Q: A phenylalanine on a helix, with acidic residues close by, marks this site on a Zn-dependent hydroxyacylglutathione hydrolase from Bacillaceae. The binder is a nanobody.

Target: MVKTISAKEIAQKVINHEDLFILDARNTDDFDDWKIEGRNVKVHNAPYFDLLEGIDPIKDVLPKDQEIYVVCAKGGSSEFVAEQIEEAGYPDVYSIEGGMKAGVNI

Starting nanobody: EVKLVESGGGLVQPGGSLRLSCAASGSIRAFETIGWYRQTPGKQRDLVADITRRGSTNYGDSVKGRFTISRDNTKNTVYLQMNSLKPEDTAVYYCYGKLFDGRPYWGQGTQVTVSS

Co-folded model of the target and the binder:
């Protein structure tokens, strides 16, 4: 039900220097090891385990007037997090299909 | 921390029915798989039924055709409808949720007793 976007499309947006906000729902160790980066990319790490009872922990960092792209390792937990964000009233939230394992590399 | 709380257990005669509920303190859509296990004294917990995030169901052989798992995502609740109950269905029934990385969550259990 939540909107999705391909990893390839995200990679192209990064290469094209588009303004992106990415919420990375992976564990902090995985995020510290490797993350999406780019000239106009803002990335915030919020492990999905911290969001199981709602998104209050991240509401102050989520942009209200920009698209939000949620990524995880395989795609399942990012769909869950994106759904919670959408239900909290953010109209433009996407889950990145297949997560970081689908080849979102820069 | 997410909690799973069972209800609906009790005493019922053979051939009777019960409906168990498992309420989650957070969204049940957080779980890759959520469902029910049961345990009799001295034995391991056995799968009764589970349901995946995508709605695929799986049942233990001894309960197929008699038990039905369902969920209500808006109430964050998973149900087990138990029909045609037999004495061998007597057990403690546990709600079980598995997160996408395999981390398990268990309820405290509810007793179901099938006796004439």
């Amino acid at each position: 039900m939540v909107k999705t976007i391909s990893a390839k499309e995200i990679a192209q947006k990064v290469i094209n220097h588009e303004d992106l906000f990415i919420l990375d729902a992976r564990n902090t160790d995985d995020f510290d090891d490797w993350k999406i980066e780019g000239r106009n990319v803002k990335v915030h790490n919020a492990p999905y385990f911290d969001l199981l009872e709602g998104i209050d922990p991240i509401k102050d960092v989520l942009p209200k007037d920009q698209e939000i792209y949620v990524v995880c390792a395989k795609g399942g937990s990012s769909e869950f997090v994106a759904e919670q964000i959408e239900e909290a009233g953010y109209p433009d939230v996407y889950s990145i299909e297949g997560g970081m394992k689908a080849g979102v590399n820069i | 921390e997410v909690k799973l709380v069972e209800s609906g257990g009790g005493l019922v005669q053979p051939g009777g029915s019960l409906r168990l509920s498992c309420a989650a303190s957070g969204s049940i859509r957080a779980f890759e798989t959520i469902g029910w296990y049961r345990q009799t004294p001295g034995k391991q917990r056995d799968l009764v039924a589970d349901i995946t995030r995508r709605g695929s169901t799986n049942y233990g052989d001894s309960v197929k055709g008699r038990f039905t798992i369902s969920r209500d995502n808006t109430k964050n609740t998973v149900y087990l409808q138990m029909n045609s109950l037999k004495p061998e269905d007597t057990a403690v029934y546990y709600c079980y949720g598995k997160l996408f990385d395999g981390r398990p969550y268990w309820g405290q259990g509810t007793q179901v007793t099938v006796s004439s």

How do they meet?

A: All structures and outcomes here are computed predictions, untested by experiment. Numbering is sequential along each chain, with no antibody scheme. That phenylalanine, target F80, touches the binder's S27 and A30 in CDR1 and R53 in CDR2. Binder R29 and R53 form salt bridges with target glutamates, while CDR3 covers target Y48, F49 and L52.

Q: Does L99H outperform the starting design, our first running best?

A: No, it is predicted to do far worse. In CDR3, L99 rests against target Y48, F49 and L52, and with histidine no reliable complex emerges. A polar ring probably suits this hydrophobic patch poorly.

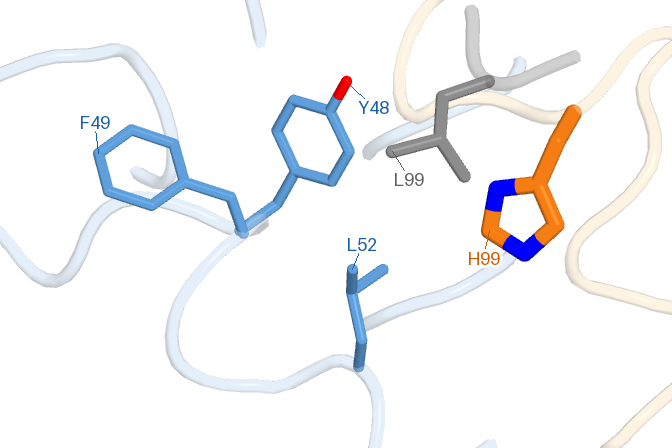
L99H, with the old side chain in gray, the new one in orange and target Y48, F49 and L52 in blue. In every panel, a dashed line is a polar contact in that particular model; a bond that most other predictions lack is treated as absent in the text.

Q: How does S27G+R29N+A30Y bind compared with the running best?

A: Far more weakly, in the prediction. In the original CDR1, S27 and A30 touch target F80, and R29 pairs with target E83 and E87. The variant cannot be placed with confidence. Lost charge or crowding by tyrosine could be responsible, but neither is isolated.

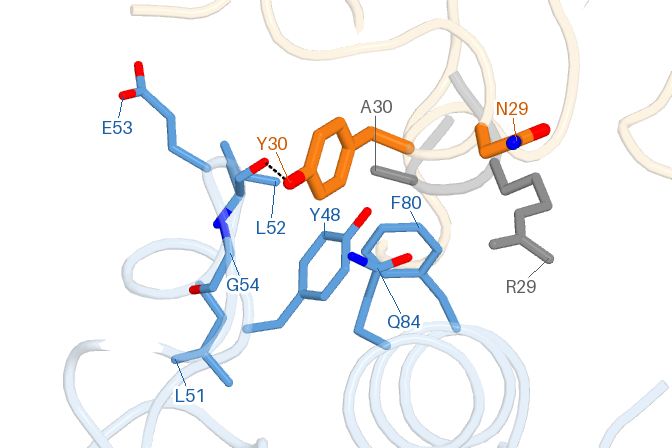
A30Y and R29N near target Y48, L52 and F80.

Q: Is the nanobody a worse binder after R29K+F100S?

A: Yes, predicted binding is far worse, with no dependable arrangement. Lysine keeps the CDR1 charge but has a shorter reach, and serine removes the CDR3 ring lying against target Y48, G76 and S77. Either substitution could matter.

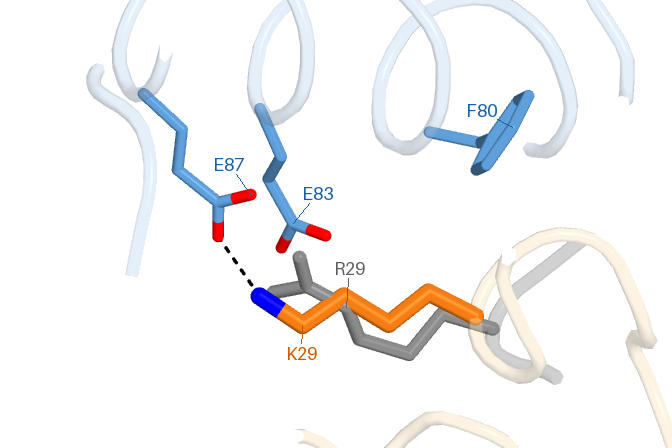
R29K beside target F80, E83 and E87.

Q: Is it correct that R29Y+A30E+F100Y outperforms the running best?

A: No, it is expected to fall far short, and its position is uncertain. It gives up R29's salt bridges and puts an acid where A30 meets target F80, plausibly a poor match for an already acidic helix. The effect of F100Y cannot be separated out.

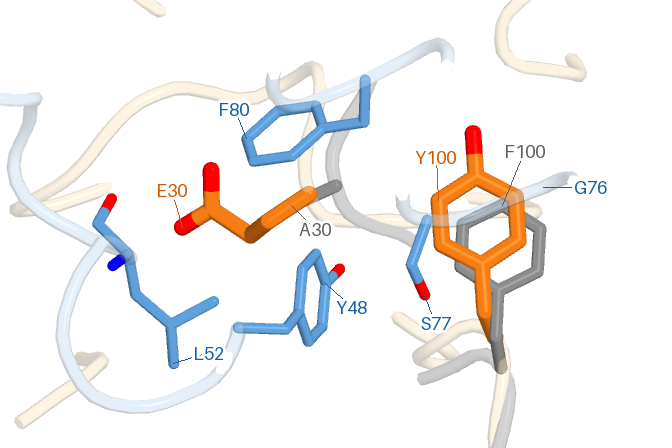
F100Y and A30E with target Y48, G76, S77 and F80.

Q: Describe how S27L+R54K binds relative to the running best.

A: It is predicted to bind more tightly and becomes the running best. Where S27 touched only target F80, L27 lies against L52, E53, F80 and Q84, and forms a backbone-to-backbone hydrogen bond with L52. In CDR2, K54 makes a salt bridge to target E79 that R54 lacked.

Elsewhere, binder F100 reaches target F80 and binder D101 gains a hydrogen bond to target Y48, while binder S25 and A30 lose their hydrogen bonds. Fuller packing and the new charge pair may both contribute.

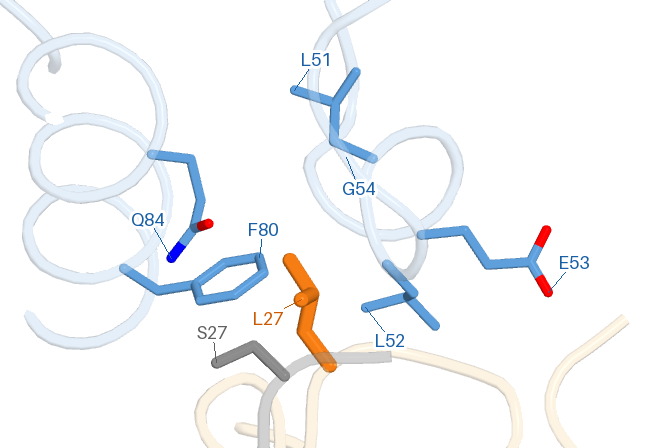
S27L among target L52, E53, F80 and Q84.

Q: Does D101S make it a worse binder?

A: No, modelled binding is about the same, so the running best stays. In CDR3, D101 hydrogen-bonds to target Y48, whereas serine makes no lasting contact. Those bonds appear dispensable.

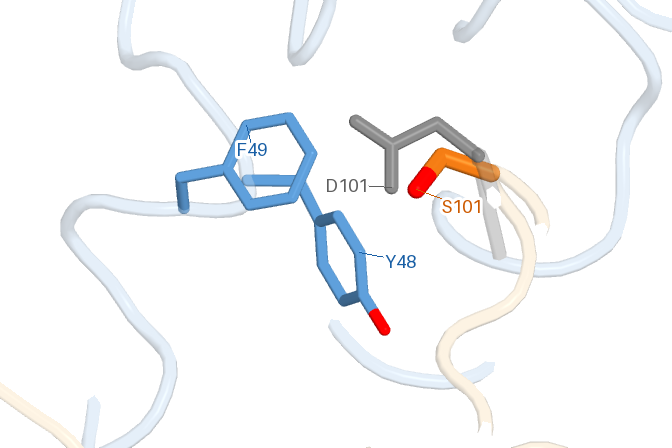
D101S near target Y48 and F49.

Q: Does Y105F outperform the running best?

A: No, it is predicted to be on par and is not kept. Y105, in CDR3, only grazes target F49 and L52, and phenylalanine has no stable contact, so the hydroxyl seems to add little.

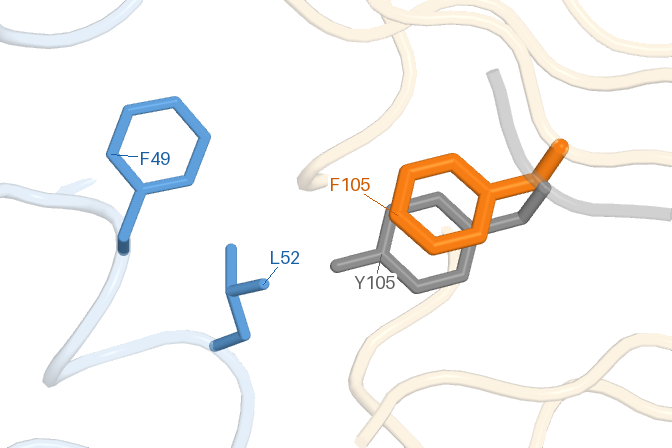
Y105F near target F49 and L52.

Q: How does L27I+R53G+Y105S compare?

A: It is expected to bind much like the running best, which stands. I27 keeps most of leucine's contacts, and S105 stays clear of the target. Glycine removes R53's salt bridges to target E79 and E83, and binder K54 loses its bridge too. Binder A30 regains a backbone hydrogen bond to target Y48, but the contacts don't fully explain why the losses cost so little.

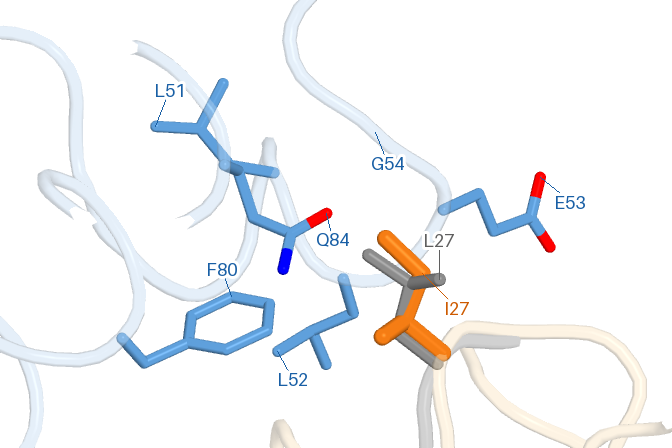
L27I among target L52, E53, F80 and Q84.

Q: Is binding worse after R53H?

A: No, it is computed to be about the same, and arginine stays. Histidine still touches target F80 and replaces the salt bridges with a hydrogen bond to target E83. A positive charge here seems optional.

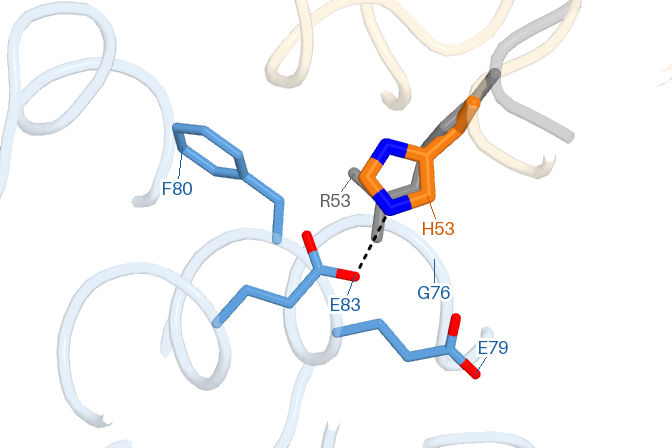
R53H facing target E79, F80 and E83.

Q: Is it fair to say R53L+R103Y beats the running best?

A: No, it is predicted to do far worse, with no trustworthy complex. Leucine cannot pair with target E79 and E83 as R53 does, and tyrosine replaces a CDR3 arginine resting on target F49. Since position 53 tolerates glycine and histidine, suspicion falls on R103Y or on placing a greasy leucine beside acids.

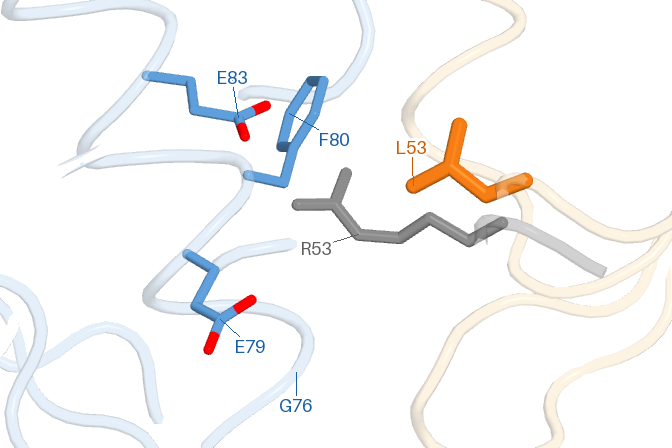
R53L facing target E79, F80 and E83.

Q: How does L99T+D101M+Y105V bind next to the running best?

A: Far more weakly, by prediction, and its placement is unresolved. Positions 101 and 105 each tolerated an earlier substitution, so the likeliest cause is small, polar threonine replacing L99 against target Y48, F49 and L52.

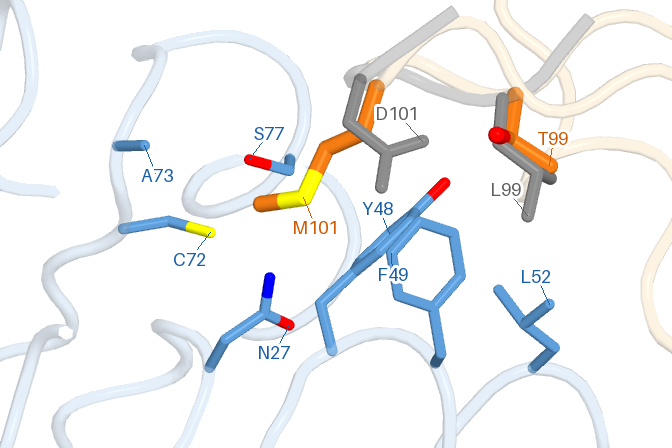
L99T and D101M with target Y48, F49, L52 and S77.

Q: Is it a worse binder with L99I+D101N+Y105N?

A: Yes, far worse in the model, which finds no convincing fit. Isoleucine is hydrophobic too but branches nearer the backbone, so the patch around target F49 may need leucine's shape. The two asparagines could also contribute.

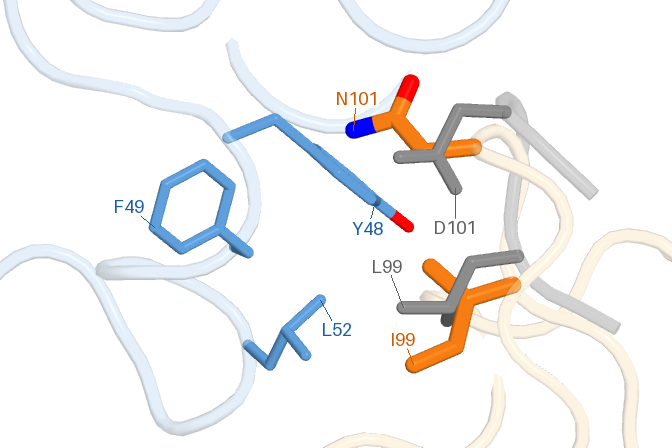
L99I and D101N beside target Y48, F49 and L52.

Q: Does L27S+A30S+R53S outperform the running best?

A: No, it is expected to trail by a wide margin, with no reliable structure. All three original side chains touch target F80, and exchanging them together for small, polar serines probably leaves that ring poorly covered.

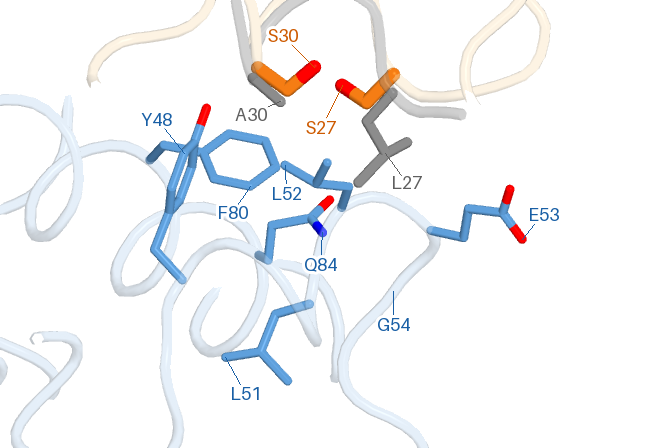
L27S and A30S around target L52, F80 and Q84.

Q: Describe the binding of R29G+F100W+Y105F.

A: It is predicted to be far weaker than the running best, with an uncertain orientation. Y105F was neutral alone. That points to losing R29's bridges to target E83 and E87, to bulky tryptophan crowding target G76 and S77, or to both.

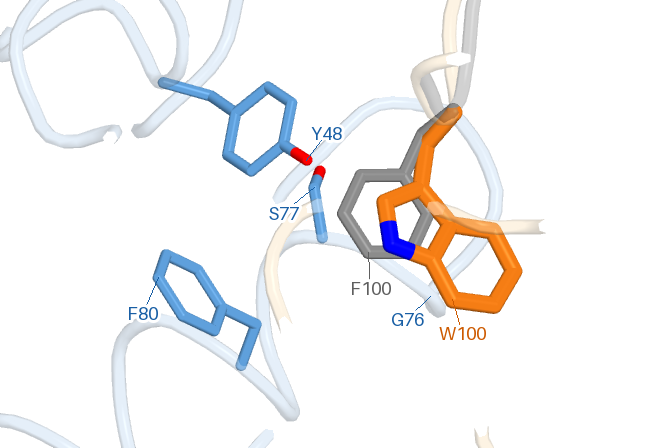
F100W against target Y48, G76, S77 and F80.

Q: Is the nanobody a worse binder after G26V?

A: No, it is predicted to bind better and becomes the running best. In CDR1, glycine only brushes target L52 and E53, while valine settles against both. The added packing apparently outweighs losing binder V2's contact with target L52 and a hydrogen bond from binder D101 to target Y48.

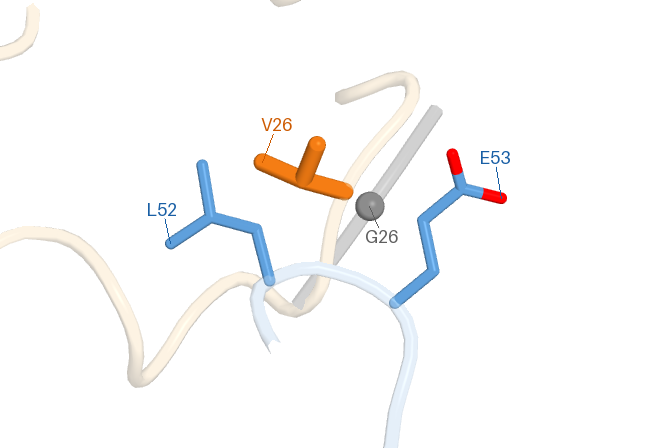
G26V beside target L52 and E53.

Q: Does L27V+A30V+F100Q outperform that design?

A: No, it is computed to do far worse and has no credible docking. Each substitution alters a contact with target F80: position 27 shortens, 30 grows and 100 turns polar. Together they may spoil a close hydrophobic fit.

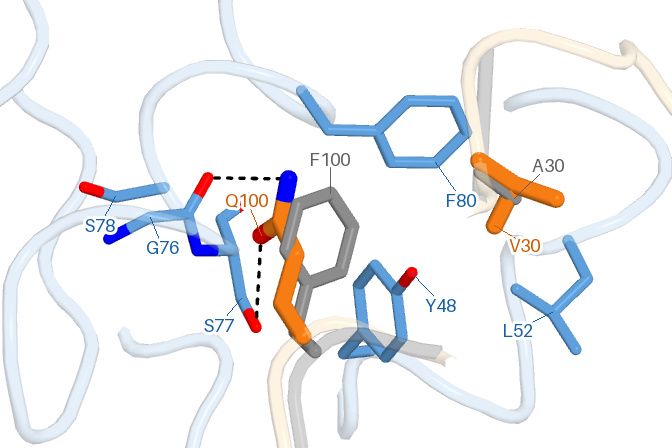
F100Q and A30V with target Y48, L52, S77 and F80.

Q: How does V26L+F100H compare with the running best?

A: It is predicted to bind more weakly. L26 touches target L52 but loses E53. H100 keeps target Y48, G76 and S77 but loses F80. Both H100 and binder A30 gain backbone hydrogen bonds to target Y48, which seem not to offset the reduced packing or the more polar ring.

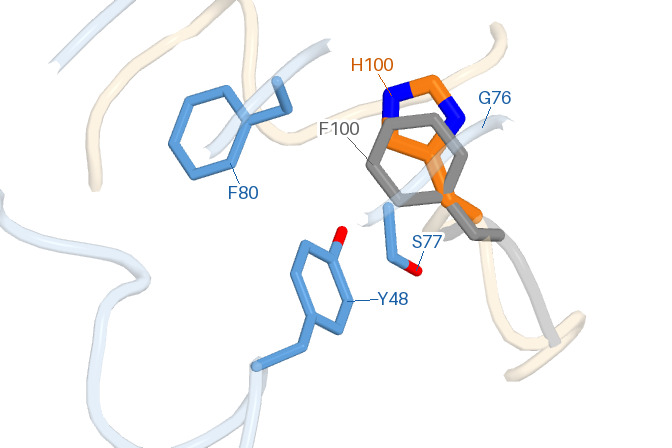
F100H against target Y48, G76, S77 and F80.

Q: Is binding worse after F100L?

A: No, modelled binding is better, making this the running best. Leucine gives up target S77, keeps Y48, G76 and F80, and adds a backbone hydrogen bond to Y48. Binder A30 also bonds to target Y48, binder D101 leans on it, and framework V2 reaches target F49. A smaller hydrophobic side chain may let the loops seat better.

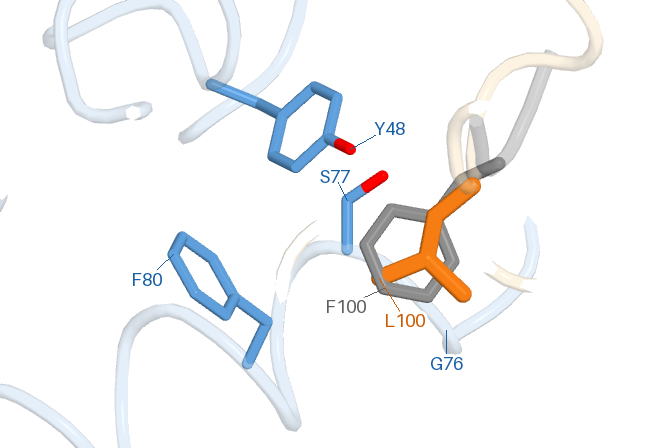
F100L against target Y48, G76, S77 and F80.

Q: Is it correct that L100Y+D101G+P104Q outperforms the running best?

A: Correct, it is predicted to do better and is carried forward. Y100 keeps the backbone bond to target Y48 and trades target F80 for S77. G101 loses aspartate's contact with Y48, and position 104, also in CDR3, has no steady contact before or after. Binder V26, A30 and R53 gain packing against target E53, L52 and E79, respectively. Adding glycine and removing proline might help the loop accommodate tyrosine, but no single substitution can take the credit.

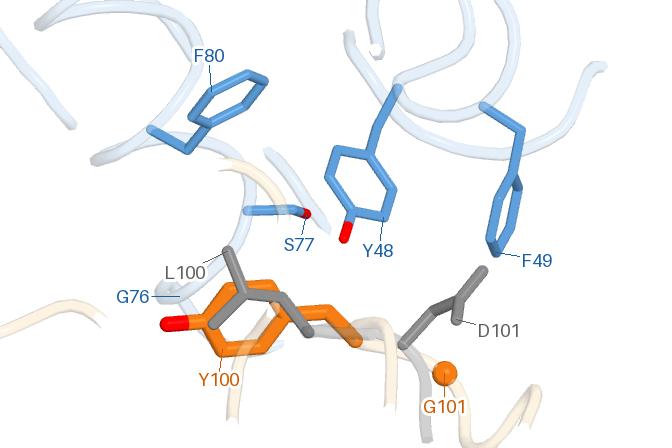
L100Y and D101G with target Y48, F49, G76, S77 and F80.

Q: Which design is best overall?

A: The one carrying G26V+S27L+R54K+F100Y+D101G+P104Q. It is predicted to bind far better than the start, with a confidently modelled interface.

Its sequence: EVKLVESGGGLVQPGGSLRLSCAASVLIRAFETIGWYRQTPGKQRDLVADITRKGSTNYGDSVKGRFTISRDNTKNTVYLQMNSLKPEDTAVYYCYGKLYGGRQYWGQGTQVTVSS

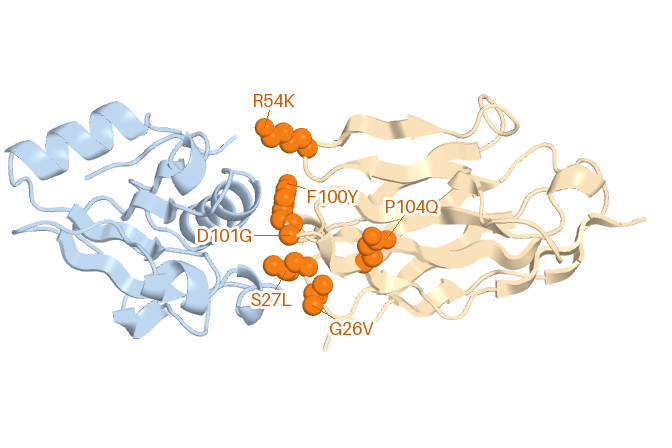
The whole final complex, with the target in pale blue, the binder in pale orange and side chains that differ from the start as orange spheres.

Q: What does this target want from a binder?

A: The predictions favor hydrophobic cover for target Y48, F49, L52 and F80, edged with positive charge. In CDR1, that means valine at 26, leucine or perhaps isoleucine at 27, a small alanine at 30, and R29 reaching target E83 and E87. In CDR2, R53 and K54 meet target E79, though their salt bridges appear less essential.

In CDR3, they favor L99 and R103, with either leucine at 100 or tyrosine accompanied by G101 and Q104. The backbones of binder residues 27, 30 and 100 hydrogen-bond to target L52 or Y48, while binder positions 101 and 105 allow some variation.

The clearest thing to avoid is histidine at 99. Designs that otherwise replace L99, alter R29, A30 or R103, or put serine, glutamine, histidine or tryptophan at 100 are also predicted to bind worse, although those substitutions always come with others, so their individual costs remain uncertain.